The starting design is a nanobody of 113 residues, modelled against an SCP2 sterol-binding domain-containing protein from Nocardia. Its three CDR loops and part of its framework rest on a patch of target strands, loops and helices. All structures and outcomes here are computed predictions, and none comes from an experiment.

Target sequence: MTRTLVLHAIFAEMPLRLLGDRVSGVESVVCWRIGQPQQVWTVTVAGAACTVHEGNSTVRPTVTLELETVPFLRMIAGQVGGMALMTTGRLRIKGSLTAARKIEDWFARD

Starting nanobody: QVQLQESGGGLVQPGGSLRLSCAASGTIFDEAVLGWYRQAPGKERELVASIDGDGRAYYAESVEGRFTISRDNVKNTLYLQMNSLKPEDTAMYYCRDQWSGSWGQGTQVTVSS

Co-folded model of the target and the binder:
């Protein structure tokens, strides 16, 4: 409920955050699996466009990331890095490490 | 269920080389992000190297240029070639599947004169 609304708001804002030079020439399908009960979000970056939808990807994702809601919120707030979460086992990953490294830049705003 | 078994550790002199192996079963190996970690006595376990299914690798700064991570998708085996070994590389080395979070039991590497 409250966590569902927060995640929905974050992912709805994502296309706006990713406009411009951060998406140019990048192609990736990033599947996020967050929390318990698990919510699934798919972020597609292609050309200059970024789209987001709730649910699994219809194609094989470039990278799939799984973590609990609080670690996710801390990561987007800049309180902990994605690499640190992976190292400590709080972020599970399969797929492309190249794509995963680029995701860290999505949230490095200040 | 993912099962991981490390081998290839041992005692080696500084400047020497070792090759570690990790046999994996129960994972979809083609998509797996696999890693080598190490833990020295009294220290936290640290990521040494990671590799994805396409062979893209990431290394800790302390080992870059000396260690090479690789995988054999036919044998479902992860490797770590360790060259130019230093005493500070002494640790228990573990492989890990970054999706399932499974660990191996570890293999000891000791670098001593």
């Amino acid at each position: 409920m409250t966590r569902t609304l927060v995640l929905h708001a974050i992912f709805a804002e994502m296309p706006l955050r990713l406009l411009g030079d951060r998406v140019s020439g990048v192609e990736s399908v990033v599947c996020w699996r967050i929390g318990q009960p698990q919510q699934v979000w798919t972020v597609t970056v292609a050309g200059a466009a970024c789209t987001v939808h709730e649910g699994n990807s219809t194609v094989r994702p470039t990278v799939t990331l799984e973590l609990e809601t609080v670690p996710f919120l801390r990561m987007i707030a800049g309180q902990v890095g994605g690499m640190a979460l992976m190292t400590t086992g709080r972020l599970r990953i399969k797929g492309s490490l190249t794509a995963a490294r680029k995701i860290e830049d999505w949230f490095a705003r200040d | 269920q993912v099962q991981l078994q490390e081998s290839g550790g041992g005692l080696v002199q500084p400047g020497g080389s070792l090759r570690l192996s990790c046999a994996a079963s129960g994972t979809i190996f083609d998509e797996a992000v696999l890693g080598w970690y190490r833990q020295a006595p009294g220290k936290e376990r640290e990521l040494v190297a990671s590799i994805d299914g396409d062979g893209r690798a990431y290394y800790a700064e302390s080992v870059e240029g000396r260690f090479t991570i690789s995988r054999d998708n036919v044998k479902n085996t992860l490797y770590l070639q360790m060259n130019s070994l230093k005493p500070e590389d002494t640790a228990m080395y573990y492989c890990r599947d970054q999706w399932s979070g499974s660990w191996g039991q570890g293999t000891q590497v000791t670098v001593s004169s």

Residues are numbered sequentially along each chain, without an antibody numbering scheme. In CDR3, the binder's Q98 and W99 make backbone hydrogen bonds with the target's strand residue I93, and W99 lies across the target's R33, T64, E66, R92, I93 and K94. In CDR1, E31 forms salt bridges with the target's R60 and K94, while V33 sits against its I93, K94 and L97. CDR2 meets the target's helices, with the binder's D52 on L97 and its Y58 on M83 and R101. The framework's Y37 rests on the target's T87.

Every swap below is in the binder. Each variant is made from, and compared with, the current lead, which at first is the starting design.

## Glutamate at 99

What happens when W99E puts an acid in CDR3? The variant ranks far worse, and the starting design stays. Tryptophan spreads its broad ring over the target's strands, including the long side chains of R33, R92 and K94. Glutamate might seem a good partner for those positive residues, but the variant has no reliable placement on the target. Charge probably cannot replace the ring's surface, and the target's E66 may also repel an acid.

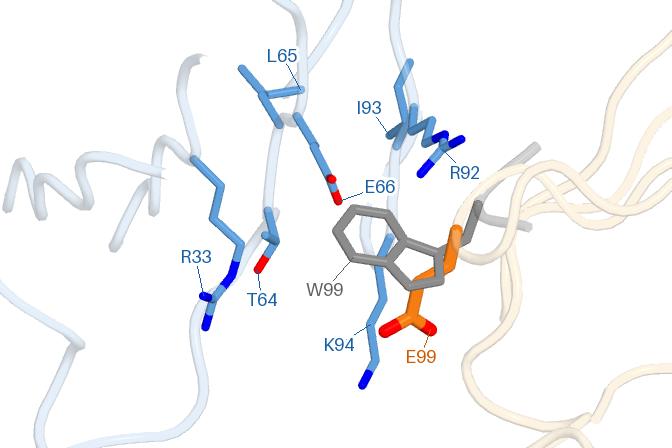
The W99E swap, with the old side chain in gray, the new one in orange and target residues, including R33, E66, R92 and K94, in blue. Each close-up shows one of several predicted models, with close polar atoms joined by dashes; the discussion ignores those that don't recur across predictions.

## Alanine at 33

How does the smaller side chain of V33A fare in CDR1? It is predicted to diminish binding sharply and is dropped. Valine's branched hydrocarbon nestles against the target's I93, K94 and L97, whereas with alanine the complex cannot be modelled with confidence. Removing two methyl groups plausibly leaves a gap in this nonpolar contact.

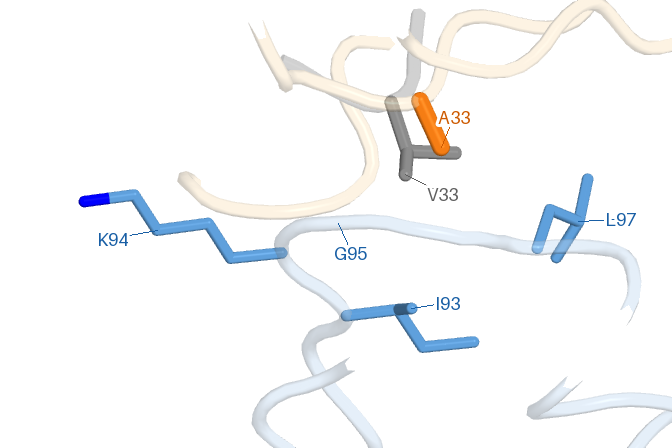
V33A beside the target's I93, K94, G95 and L97.

## Tyrosine at 33, phenylalanine at 58

And if V33Y/Y58F adds a ring in CDR1 while removing a hydroxyl in CDR2? The calculation strongly disfavors the pair, so neither is kept. No dependable binding mode emerges to show the new contacts. Tyrosine may be too large for valine's place by the target's I93 and L97, while phenylalanine retains the ring that lay on its M83 and R101. Crowding at 33 is a reasonable guess, but the two effects cannot be separated.

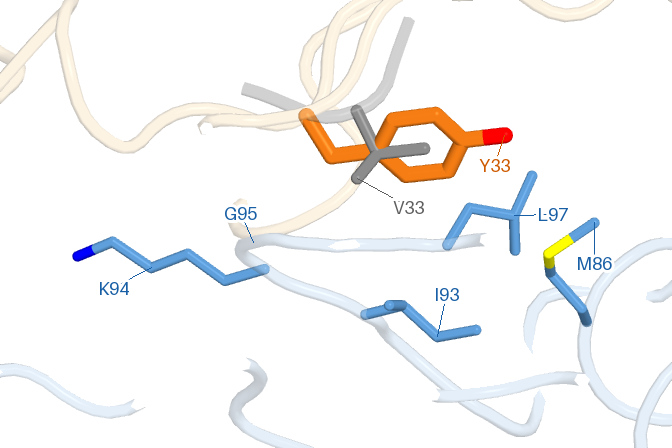
V33Y near the target's M86, I93, K94 and L97.

## Valine at 51, lysine at 52

What does I51V/D52K do in CDR2? This variant is predicted to bind far worse and is set aside, with its position on the target uncertain. The binder's I51 only grazes the target's L97, but D52 presses against that residue and hydrogen-bonds to its backbone. Lysine is longer, oppositely charged and unable to accept a hydrogen bond, which makes it the likelier culprit, though it is not tested alone.

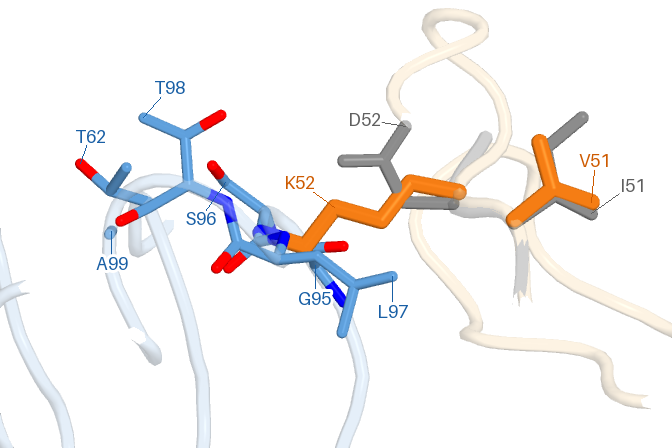
I51V/D52K laid onto the earlier design's pose, near the target's G95, S96, L97 and T98.

## Arginine at 58

Can Y58R take over from the CDR2 tyrosine? The variant ranks much worse, leaving the current lead in place. Tyrosine lies against the target's M83 and R101, and an aromatic ring suits both a methionine and the flat, charged end of an arginine. The variant yields no trustworthy complex, perhaps because it gives up that ring and brings a positive charge toward R101.

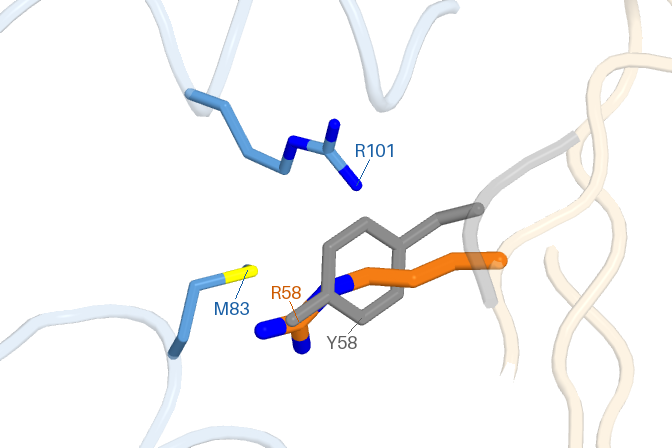
Y58R with the target's M83 and R101.

## Threonine at 52

What about D52T, which keeps a small polar side chain? It is strongly disfavored by the calculation and is not carried forward. Aspartate hydrogen-bonds to the backbone of the target's L97, while the threonine variant finds no convincing fit. A neutral hydroxyl on a branched side chain probably cannot reproduce the carboxylate's reach and charge.

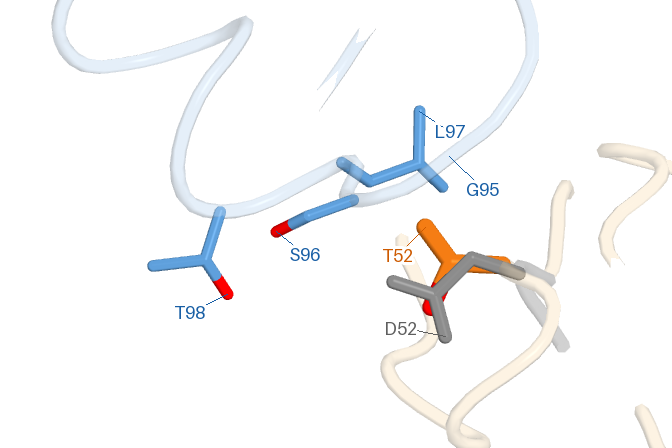
D52T laid onto the earlier design's pose, beside the target's G95, S96, L97 and T98.

## Acids at 98 and 99

How does CDR3 respond to Q98D/W99E? Predicted binding is greatly diminished, and both swaps are discarded. The binder's Q98 lies on the target's M86 and I93, and both original residues bond to the I93 backbone. With the two acids, the docking is unresolved. Aspartate seems ill suited to those nonpolar neighbors, but W99E alone already causes a large drop, so Q98D cannot be judged.

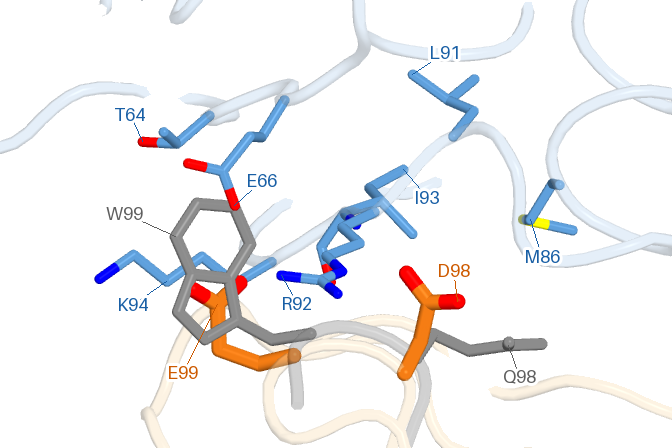
Q98D/W99E laid onto the earlier design's pose, with the target's E66, M86, R92, I93 and K94.

## Serine at 56

What comes of shortening a CDR2 side chain with R56S? The variant ranks better and becomes the current lead. Arginine only brushes the target's L97 and T98, whereas serine makes a hydrogen bond to that helical threonine. Elsewhere, the binder's V33 loses its packing against the target's L97. The gain could come from the new bond or from removing a long, positive side chain near the target's R101.

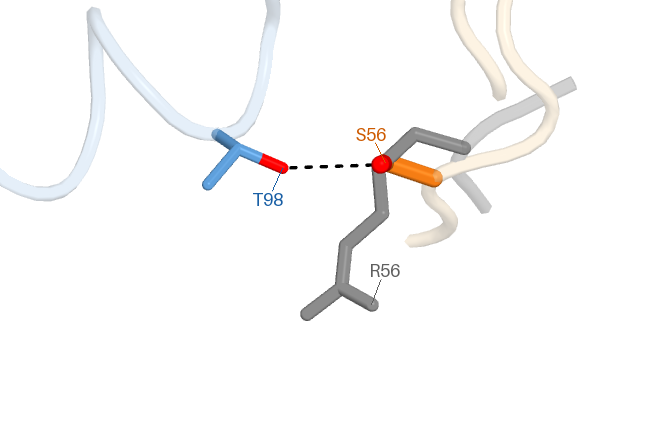
R56S next to the target's T98.

## Glycine at 56

Does S56G, which removes the side chain altogether, change the picture? It ranks about the same, so the current lead keeps serine. Glycine loses the hydrogen bond to the target's T98 and hardly reaches the surface, while the binder's D52 gains a bond to that threonine's backbone. This may compensate, or the main benefit of both small residues may simply be the absence of arginine.

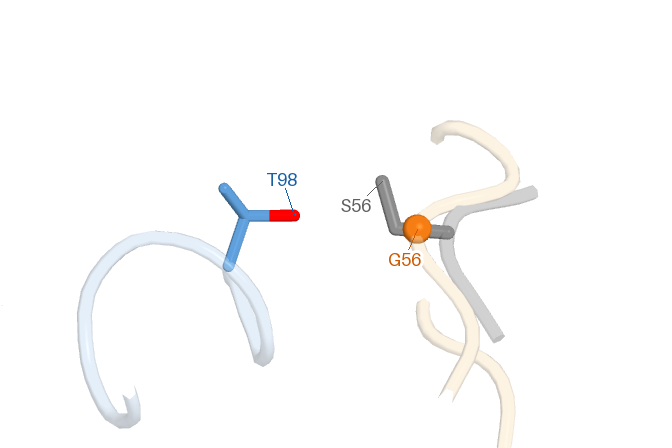
S56G next to the target's T98.

## Valines at 50 and 51

Where does S50V/I51V leave the design? The pair is predicted to boost binding, and both swaps join R56S in the current lead. Serine at 50 only skims the target's M86 and L97, but valine settles against both, as suits two greasy side chains. Position 51 stays marginal to L97 with either residue. The gain comes even though the binder's Y37 loses a hydrogen bond to the target's M86 backbone and its L47 loses packing on the target's T87. The contacts point to V50, although no variant isolates it.

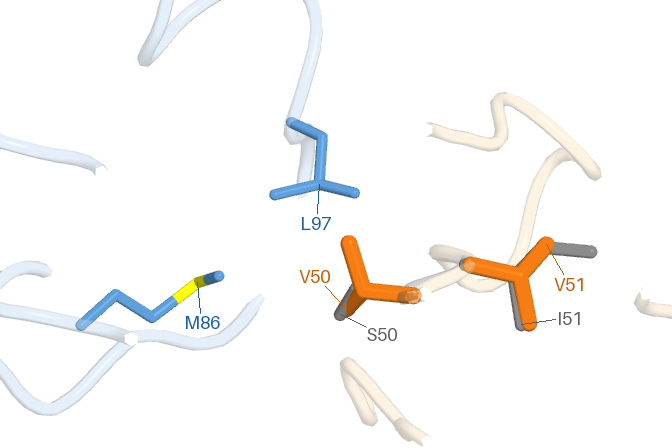
S50V/I51V with the target's M86 and L97.

## Serine at 50, arginine at 56

What if V50S/S56R restores two starting residues while keeping V51? The result ranks far worse, and the current lead stands. Serine gives up the packing on the target's M86 and L97. Arginine leans on L97, but loses the bond to the target's T98 and puts its charge close to R101. The binder's L47 regains the target's T87, and its Y37 switches backbone partners from T87 to M86. Lost packing and charge repulsion probably both contribute, and V51 evidently does not sustain the gains by itself.

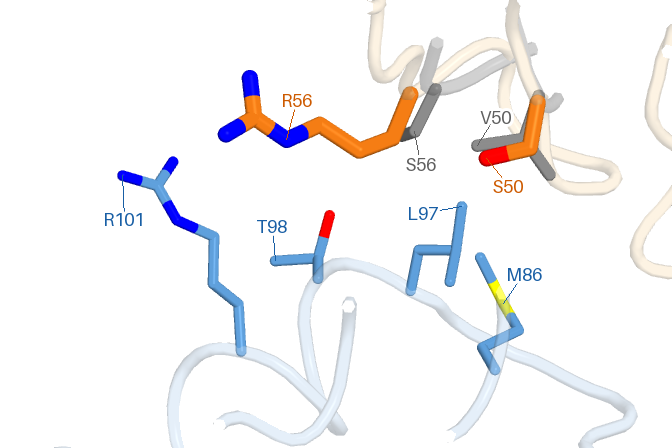
V50S/S56R among the target's M86, L97, T98 and R101.

## Tyrosine at 52

How is an aromatic ring received with D52Y? The variant is predicted to bind much worse and is left behind. Aspartate's hold on the target's L97 gives way to a complex too uncertain to interpret. Taken with the threonine result, this suggests that the site needs a compact, charged hydrogen-bond acceptor, which neither a small nor a large hydroxyl-bearing residue supplies.

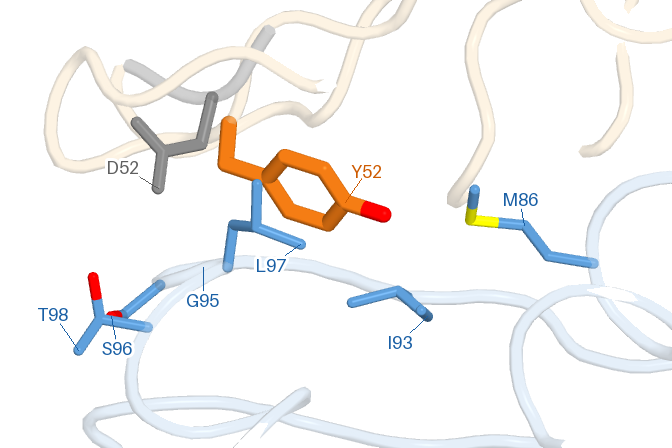
D52Y near the target's I93, G95, S96, L97 and T98.

## Phenylalanine at 33

What does V33F do on its own? The calculation disfavors it heavily, so valine stays. Phenylalanine keeps the contacts with the target's I93, K94 and L97 and extends to its G95, S96 and A100. Meanwhile, the binder's S56 loses its bond to the target's T98, Y37 shifts its backbone bond from the target's T87 to M86, and the binder's L47 meets T87. The ring may be nudging the whole binder out of its preferred seat, so touching more of the target need not mean fitting it better.

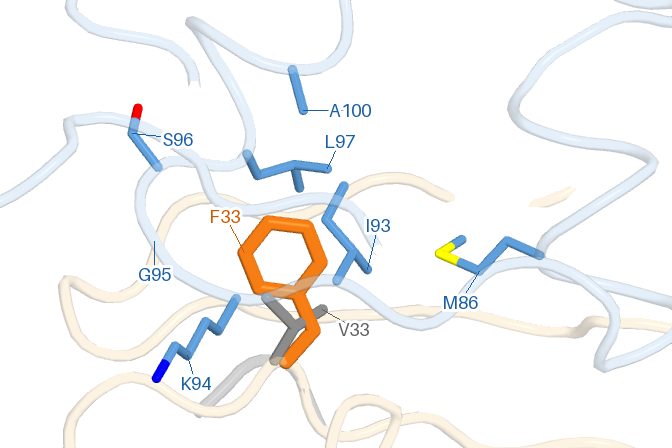
V33F with the target's I93, K94, G95, S96, L97 and A100.

## Proline at 33, glycine at 96

How does V33P/R96G play out across CDR1 and CDR3? It ranks far worse and is not adopted. Proline holds on to only I93 among valine's target partners. The binder's R96 lightly touches the target's M86, T87 and G89, and glycine makes no lasting contact. The binder's E31 gains packing on the target's K94, but V50 comes away from M86 and Y37 loses its bond to the T87 backbone. Thinner packing or altered loop shapes could be responsible, and either swap may contribute.

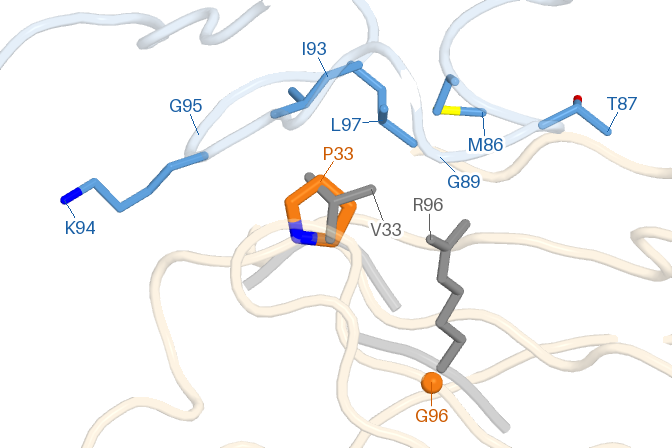
V33P/R96G with the target's M86, T87, G89, I93, K94 and L97.

## Leucine at 30, valine at 52

What follows when D30L/D52V makes two acids nonpolar? The pair is predicted to weaken binding severely, and the current lead is unchanged. In CDR1, D30 forms a salt bridge with the target's loop residue R60, while D52 bonds to the target's L97 backbone. Neither new side chain can make such bonds, and no credible arrangement is found. Earlier results cast suspicion on position 52, but this pair cannot settle it.

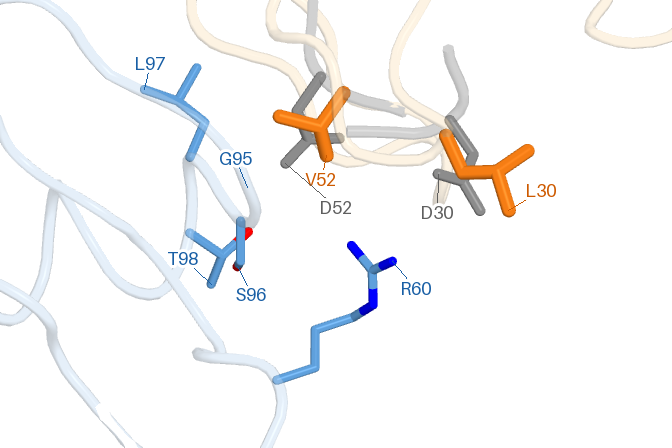
D30L/D52V near the target's R60, G95, S96, L97 and T98.

## Serine at 30

And what of D30S alone? Predicted binding is essentially unchanged, and the current lead retains aspartate. Serine loses the salt bridge to the target's R60 and makes no consistent contact in its place. That bridge therefore seems dispensable, perhaps because the binder's E31 also pairs with R60. This adds to the suspicion that D52V drives the previous drop, although leucine at 30 may behave differently from serine.

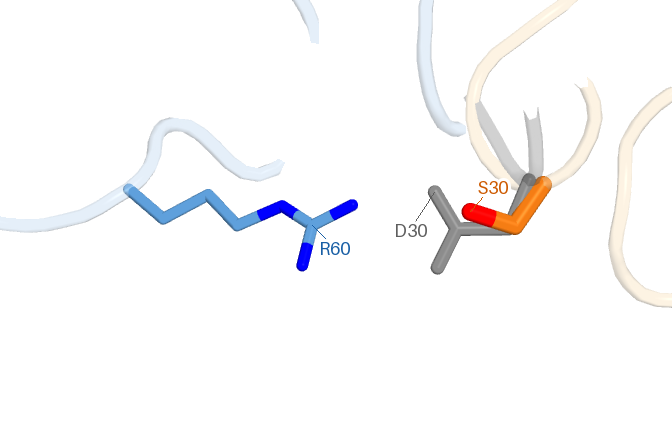
D30S beside the target's R60.

## What this target wants

The best design overall carries S50V/I51V/R56S. It ranks far better than the start, and its interface is predicted with confidence.

Final nanobody: QVQLQESGGGLVQPGGSLRLSCAASGTIFDEAVLGWYRQAPGKERELVAVVDGDGSAYYAESVEGRFTISRDNVKNTLYLQMNSLKPEDTAMYYCRDQWSGSWGQGTQVTVSS

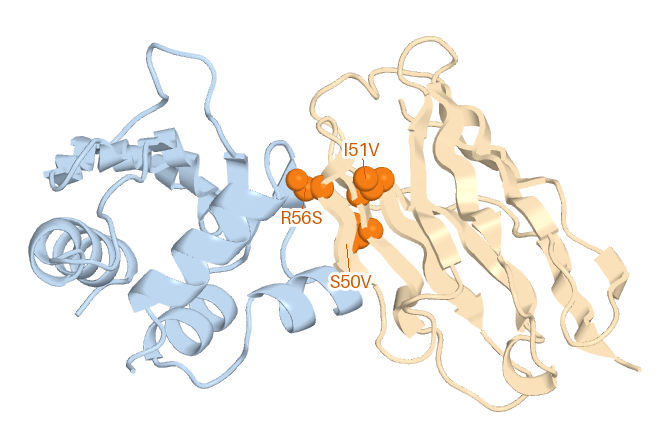
The whole final complex, with the target in pale blue, the binder in pale orange and the side chains that differ from the start as orange spheres.

The predictions favor a binder whose CDR3 backbone pairs with the target's I93, with the broad ring of W99 covering the neighboring strands. Around the target's M86, I93 and L97, they favor modest nonpolar side chains: valine at binder position 33, where both alanine and phenylalanine rank far worse, and valine at 50, which is tested only alongside V51.

In CDR2, the calculation prefers aspartate at 52 against the target's L97 backbone, serine or glycine at 56 beside its T98, and tyrosine at 58, which in the final model lies on its L97 and R101. The binder's E31, Y37 and Q98 also contact the target, but none is tested alone, and position 30 tolerates serine in place of its acid. The changes to avoid, by these predictions, are an acid in place of W99, a ring at 33, replacements for D52, and arginine at 56 or 58 near the target's R101.